Substitutions in a minibinder against a putative pre-16S rRNA nuclease

The target is a putative pre-16S rRNA nuclease from Pseudomonadota, or possibly one domain of it.

Target sequence: MEEAEKASQPHAGTALAFDFGEKRIGVAIGNLELGLAHPLVTLSNKNKEECLKSIARLMDEWKPVLLVVGLPVHADGTEHELTRRSRRFAHRLQARFGIRTVLEDERYTSISASSALDEASVRGRRQKQVLDQIAAQLILQSYFDQRNATT

The starting design is a minibinder of 92 residues: DEETERLRREVEALMKKIEAELKKYKVKVANNPKKKKRVKKIKKLLKEQKKEFEEVEKKKLSDEIDKRKFRRLIIFLNLILRAQDKIYKKAQ

This is the structural model for those sequences.
Amino acid sequence: MEEAEKASQPHAGTALAFDFGEKRIGVAIGNLELGLAHPLVTLSNKNKEECLKSIARLMDEWKPVLLVVGLPVHADGTEHELTRRSRRFAHRLQARFGIRTVLEDERYTSISASSALDEASVRGRRQKQVLDQIAAQLILQSYFDQRNATT
Amino acid sequence: DEETERLRREVEALMKKIEAELKKYKVKVANNPKKKKRVKKIKKLLKEQKKEFEEVEKKKLSDEIDKRKFRRLIIFLNLILRAQDKIYKKAQ
């Protein structure tokens, strides 16, 4: 995984980002030239086979050149079980689909996420699905913002 | 199908809005090389989306396929609009 992150990254095309969760996976889409992310969909992760089928359909529809997976860690940088599962998820995406996959530290997105979510008037189950998509959007936007800061 | 037509109209409305913004702010970016370069990128991307839209309308494959293509267009056109807003952000 780290070695794939060291490879030259694309500068044009579509990127997908994933906010991995055990029950749901939030997905966002972005344009690498514009450096902007948009929420896309929330997938159920209750059935692993159906989840992979759904992801495969997204790959076929959007033909991304880059995948970004959020890496949830504790604020002090220590890892937990969801961190390990997210790394495994990213590895499976790259192995299954052969698309360059990178990990994005979610600590920076957490600061921005609370402000964005406070403005939403969505409740209940739909609120959770919207939150997952926005989290994925913030993950992808964080990737774009860091990339633009180095150029 | 009513949904297909609704999506088609939304694509047209978004393209029209992007073109109006390009025209509205043409003079304001003329003397700013960085913004001018970014507007050129927006024009390129809009042209690509317009070409895809024209192909969808020409082929008229199926409601399911056309709806999927229109939804894709709507997402990318909204990204272009957000990029325009960032370029035209007014100094206060």

The site on the target includes a loop bearing Glu33 and Leu34, the strand residues Ile29, Leu36, Ala37 and His38, and a helix presenting Glu61 and Trp62. All structures and binding outcomes here come from calculation, not experiment.

On the binder's second helix, Lys41 rests against the target's Glu33, Lys44 forms a salt bridge with it, and Leu45 meets Leu34. On the third helix, Arg68 touches the target's Glu61, while Arg72, Ile75 and Phe76 gather around Trp62. Farther along, the binder's Leu79, Arg82 and Lys86 face the strand from Leu36 to His38. Each variant is made from the working design, the best so far, and compared with it. Substitutions are always in the binder.

1. Tyrosine in place of Leu79 underperforms in silico. Leucine lies against the target's Leu36 and His38, whereas the tyrosine variant cannot be placed reliably on the target. A large ring with a hydroxyl may be hard to accommodate against this strand, though there is no dependable structure to confirm that. Leu79 stays.

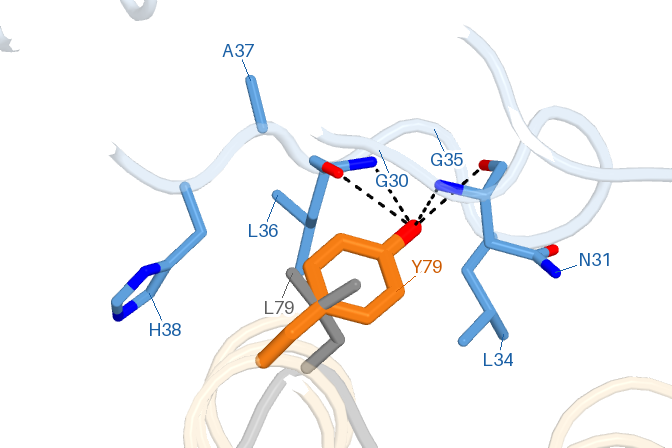
Tyrosine (orange) in place of Leu79 (gray), with target residues in blue, including Leu34, Leu36 and His38. In every panel, a dashed line is a polar contact in that particular model; the text counts only contacts that most of the models share.

2. Glutamate in place of Arg72, together with tyrosine in place of Lys86, is disfavored by the calculation. The original side chains touch the target's Trp62 and Leu36, respectively, and the variant has no trustworthy binding position. Losing positive charge could be costly at a site that includes glutamates, but the pair does not show which substitution matters. Neither is kept.

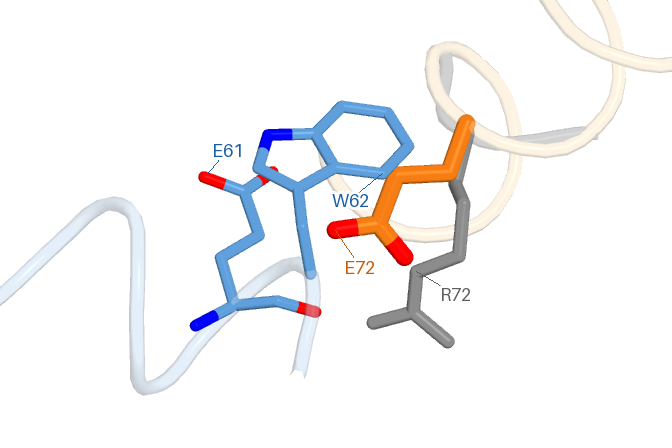
Glutamate in place of Arg72, with the variant laid onto the earlier design's pose beside the target's Glu61 and Trp62.

3. With valine in place of Leu79, computed binding goes down. Leucine's packing against the target's Leu36 and His38 gives way to an uncertain arrangement of the two chains. Valine is still hydrophobic but is shorter, so it may not reach far enough across the interface. The starting design remains the working design.

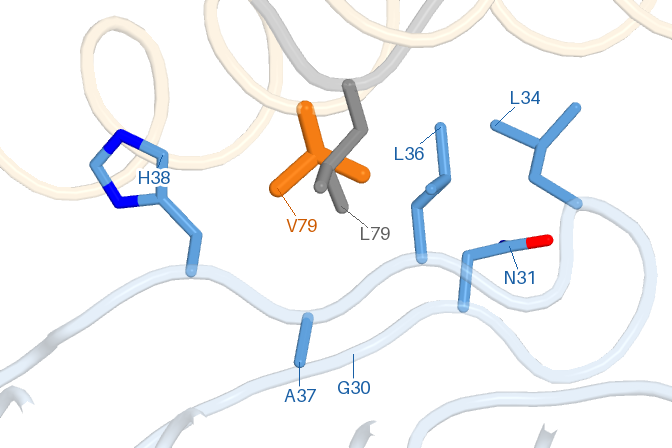
Valine in place of Leu79, shown with the target's Leu36, Ala37 and His38.

4. Valine in place of Ile75 and proline in place of Arg82 are together predicted to be harmful. Ile75 leans on the target's Trp62, and Arg82 donates a hydrogen bond to the backbone of its Ala37. No convincing complex emerges for the variant. Valine offers less packing surface, and proline cannot supply that hydrogen bond, so either could contribute. Both are dropped.

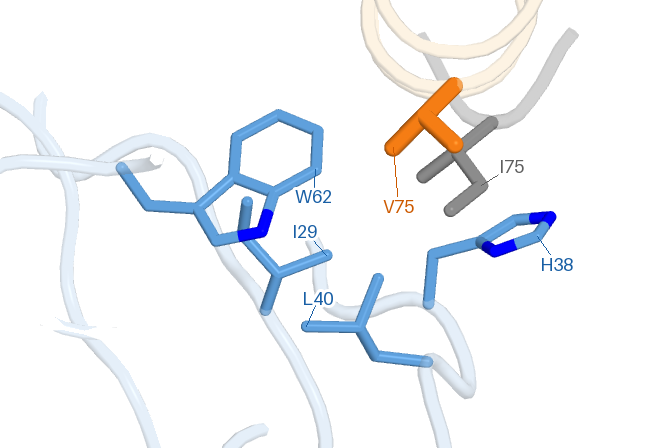
Valine in place of Ile75, near the target's Ile29, His38 and Trp62.

5. Histidine in place of Phe76 outperforms the working design in silico by a wide margin. Phenylalanine contacts the target's Ile29 and Trp62. Histidine keeps only Trp62, and the binder's Lys41 also loses its contact with Glu33. A smaller, more polar ring may sit more comfortably beside the tryptophan, but the contacts do not account for so large a gain. His76 is carried forward.

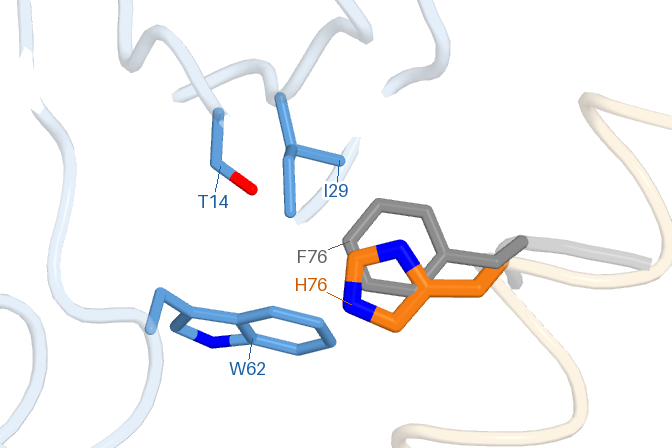
Histidine in place of Phe76, with the target's Thr14, Ile29 and Trp62.

6. A variant with leucine in place of His76 and isoleucine in place of Leu79 is inferior by the score. Position 76 still touches the target's Trp62. In the working design, Leu79 now spans the target's Gly30, Leu36, Ala37 and His38, of which isoleucine retains only His38. The salt bridge from the binder's Lys44 to Glu33 also disappears. This comparison alone cannot divide the loss between the substitutions, and the pair is set aside.

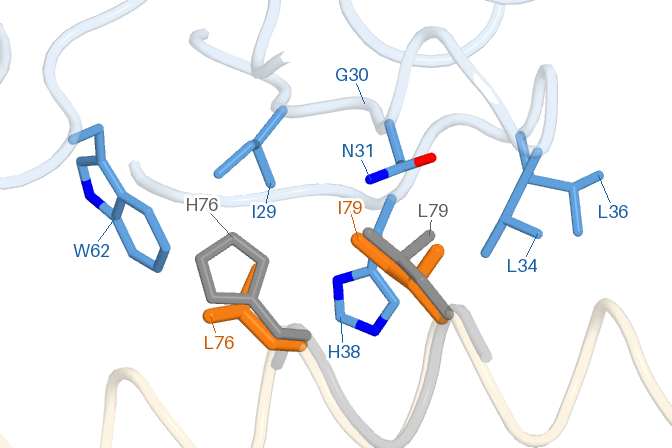
Isoleucine in place of Leu79 and leucine in place of His76, facing the target's Leu36, His38 and Trp62.

7. Aspartate in place of Lys86 sends computed binding sharply down. Lysine lies against the target's Leu36, while aspartate makes no lasting contact. Lysine's long hydrocarbon stem can serve as a packing surface, which a short, acidic side chain probably cannot replace. The reversal of charge may add to the cost. Lys86 is retained.

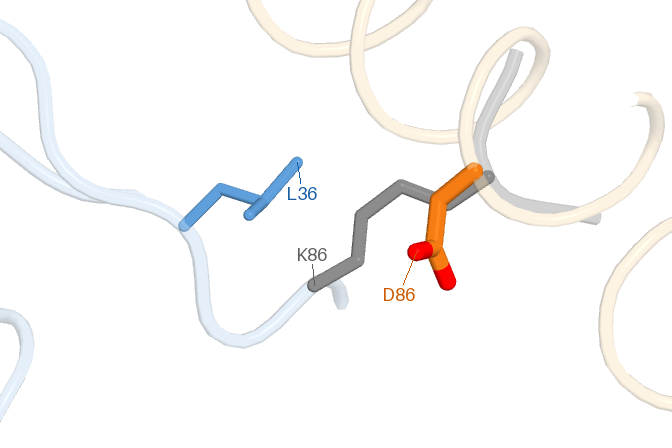
Aspartate in place of Lys86, shown with the target's Leu36.

8. Tyrosine in place of Leu45, combined with phenylalanine in place of Arg82, is strongly disfavored by the calculation. Before the change, Leu45 meets the target's Leu34 and Arg82 hydrogen-bonds to the backbone of its Ala37. Afterward, the binder's placement is unresolved. The rigid rings may crowd the interface, but their separate effects are unknown. The working design is unchanged.

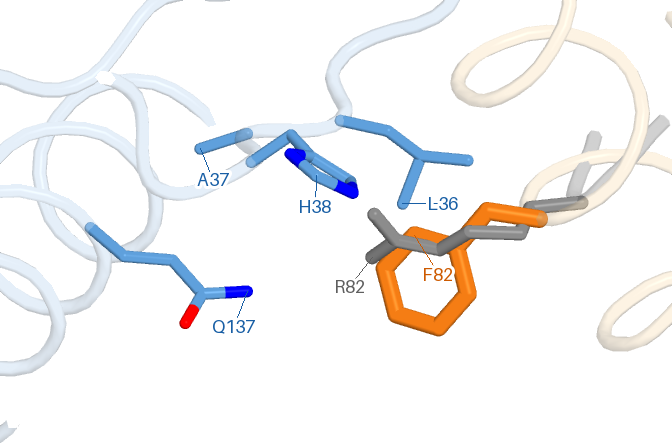
Phenylalanine in place of Arg82, with the target's Leu36, Ala37, His38 and Gln137.

9. Leucine in place of Ile42 and valine in place of Ile80 are jointly predicted to be very harmful. Both isoleucines only graze the target's Leu34, yet the variant has no credible bound arrangement. Such light contacts do not explain the loss. One possibility is that these residues help set the packing between the binder's own helices, where even conservative substitutions can matter. Both isoleucines stay.

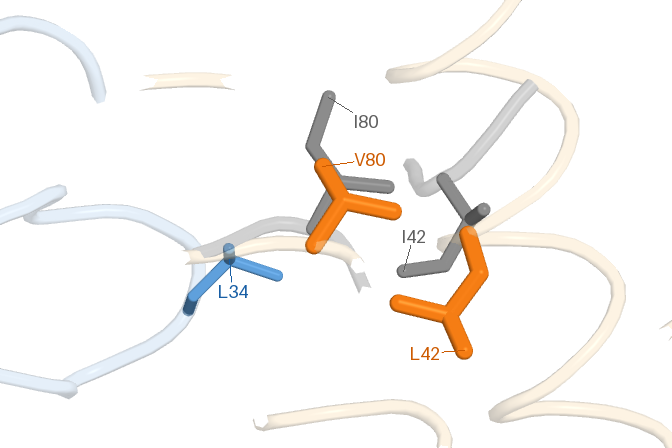
Valine in place of Ile80 and leucine in place of Ile42, near the target's Leu34.

10. With isoleucine in place of Leu79 on its own, computed binding goes up. Isoleucine keeps the target's Leu36 and His38 while giving up Gly30 and Ala37, so the benefit may lie in its shape rather than the extent of its contact. Ile79 joins the working design. Variant 6 differs from this one only by having leucine at position 76, which points to the removal of His76 as the cause of that earlier decline.

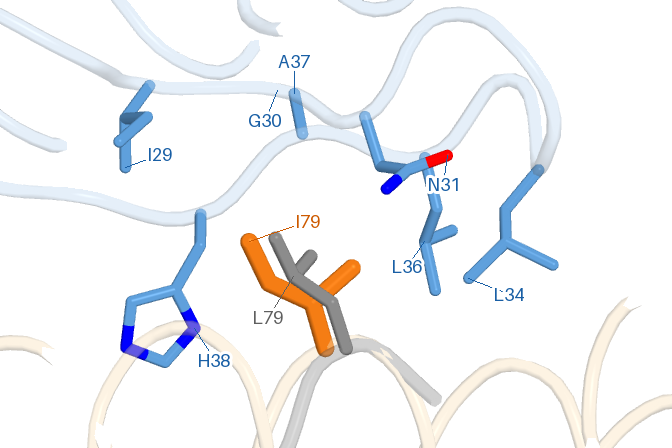
Isoleucine in place of Leu79, beside the target's Gly30, Leu36, Ala37 and His38.

11. The pairing of lysine in place of Arg72 with glycine in place of Ala83 underperforms in silico. Arginine rests on the target's Glu61 and Trp62 and forms a salt bridge with Glu61. Lysine keeps the packing but trades the bridge for a hydrogen bond to that residue's backbone. Alanine sits against the target's Leu34, whereas glycine merely brushes Leu36. Elsewhere, the binder's Arg38 gains a hydrogen bond to the Leu34 backbone and its Arg68 a salt bridge with Glu61. Lost packing and glycine's tendency to loosen helices might outweigh these gains, though the lysine may also contribute. Neither substitution is adopted.

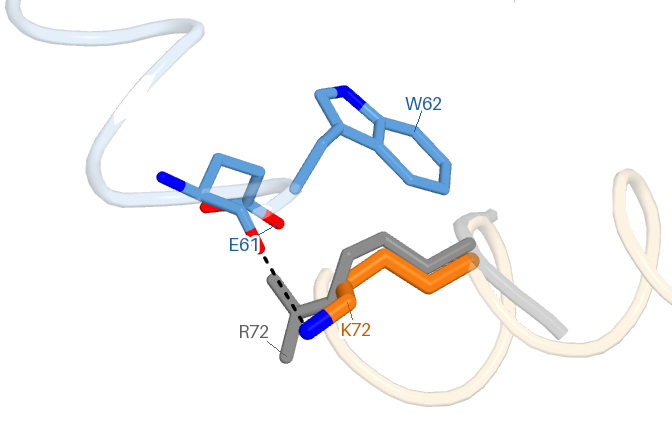
Lysine in place of Arg72, with the target's Glu61 and Trp62.

12. Glutamine in place of Ile79 is far inferior by the score. Isoleucine fits against the target's Leu36 and His38, but glutamine leaves the complex poorly defined. Burying an amide without suitable hydrogen-bond partners is costly, which may be the difficulty here. Together with the tyrosine and valine results, this suggests a position sensitive to both size and polarity. Ile79 remains.

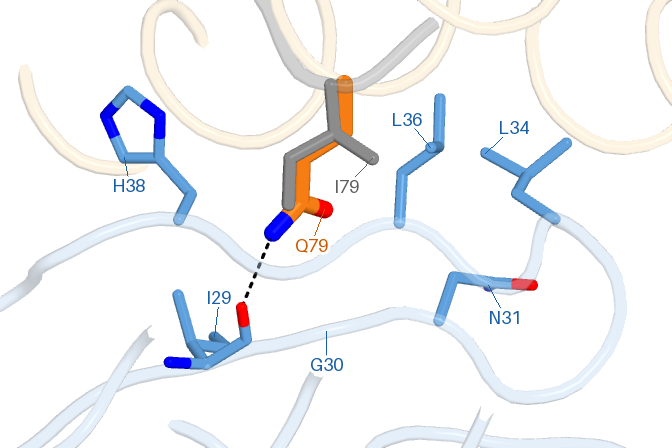
Glutamine in place of Ile79, near the target's Ile29, Leu36 and His38.

13. Proline in place of Ile75 is predicted to be harmless, leaving computed binding about level. Isoleucine touches the target's His38 and Trp62, and proline keeps Trp62. Meanwhile, the binder's Asn78 picks up His38, and its Ile79 reaches Ile29 and Gly30. Proline usually disturbs a helix, but the neighbors' new contacts may compensate. With no clear gain, the working design keeps Ile75.

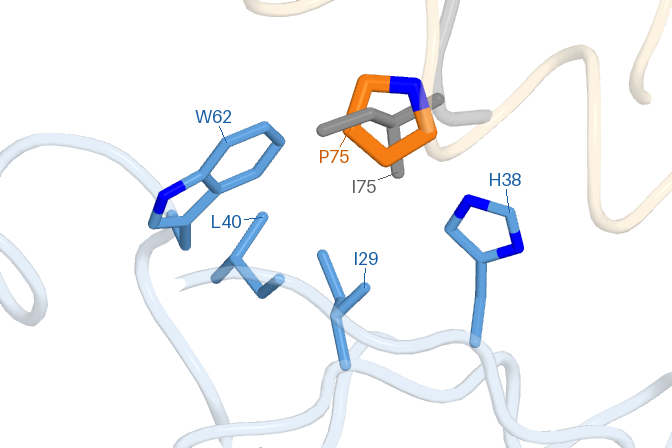
Proline in place of Ile75, with the target's Ile29, His38, Leu40 and Trp62.

14. Glutamate in place of Arg72, this time alone, is disfavored by the calculation. The new side chain still lies against the target's Glu61 and Trp62, but the salt bridge is replaced by a close approach of negative charges. Since the packing partners are the same, the switch from attraction to repulsion is the likely cause. Arg72 is kept.

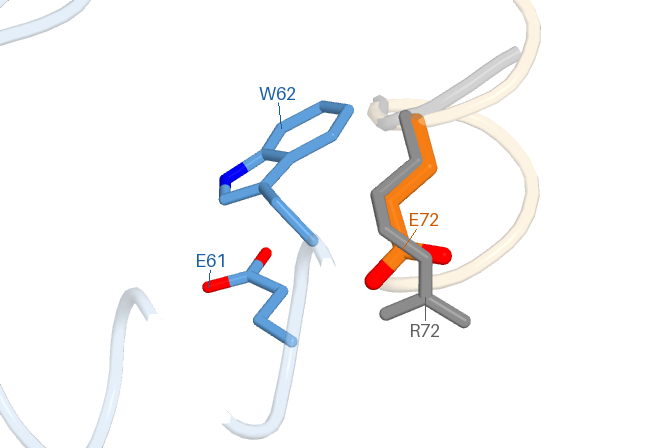
Glutamate in place of Arg72, next to the target's Glu61 and Trp62.

15. Tyrosine in place of Arg38, together with methionine in place of Arg82, is predicted to be helpful. The binder's Arg38 has no persistent partner on the target, whereas tyrosine nestles against Leu34 and hydrogen-bonds to its backbone. Arg82 touches the target's Leu36 and hydrogen-bonds to His38 and the Ala37 backbone, while methionine simply rests on His38. A better hold on the loop may outweigh the lost bonds, but neither substitution can be credited alone. Both are carried forward.

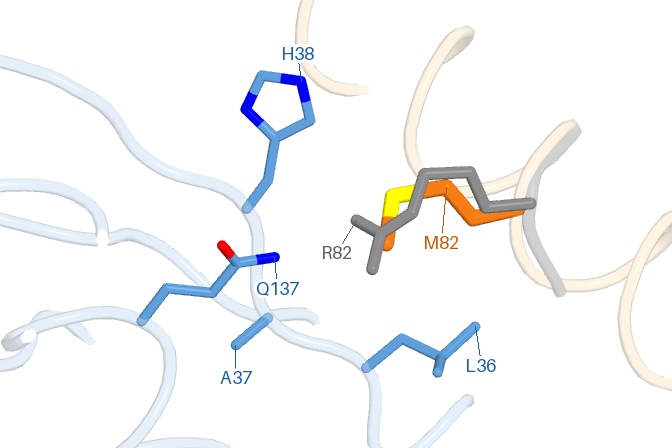
Methionine in place of Arg82, with the target's Leu36, Ala37, His38 and Gln137.

The best design overall is variant 15, which differs from the start by Tyr38, His76, Ile79 and Met82. It far outperforms the starting design in silico, and its interface is predicted with confidence.

Final sequence: DEETERLRREVEALMKKIEAELKKYKVKVANNPKKKKYVKKIKKLLKEQKKEFEEVEKKKLSDEIDKRKFRRLIIHLNIILMAQDKIYKKAQ

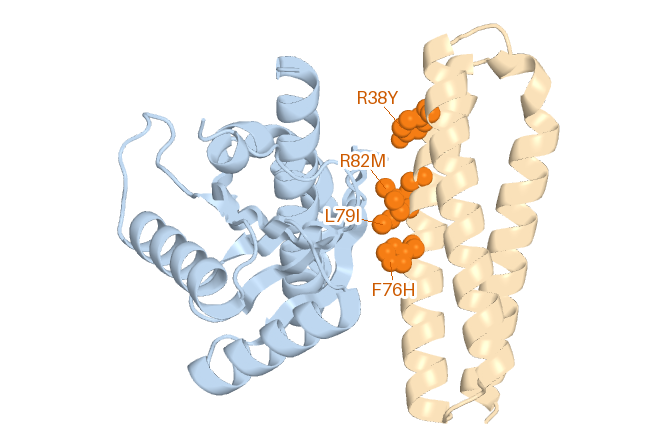
The whole final complex, with the target in pale blue, the binder in pale orange and the side chains that differ from the start as orange spheres.

The predictions favor a binder that engages the target's helix, strand and loop together. Opposite the target's Glu61 and Trp62, they favor arginine at position 72, which offers both packing and a salt bridge, and histidine at 76 over phenylalanine or leucine. Ile75 adds contact with the target's Ile29 and Trp62, though proline is tolerated there.

Against the strand around the target's His38, the calculation prefers a medium-sized aliphatic side chain at position 79, with isoleucine ahead of leucine. Methionine at 82 packs alongside it, but is supported only in combination with Tyr38. At the loop, the favored design surrounds the target's Leu34 with Tyr38, Leu45 and Ala83, and meets Glu33 with Lys41 and Lys44.

The predictions argue against glutamate at 72, aspartate at 86, and tyrosine, valine or glutamine at 79. On the weaker evidence of paired substitutions, they also discourage altering Ile42 and Ile80 together, placing aromatic rings at both 45 and 82, pairing valine at 75 with proline at 82, and pairing lysine at 72 with glycine at 83.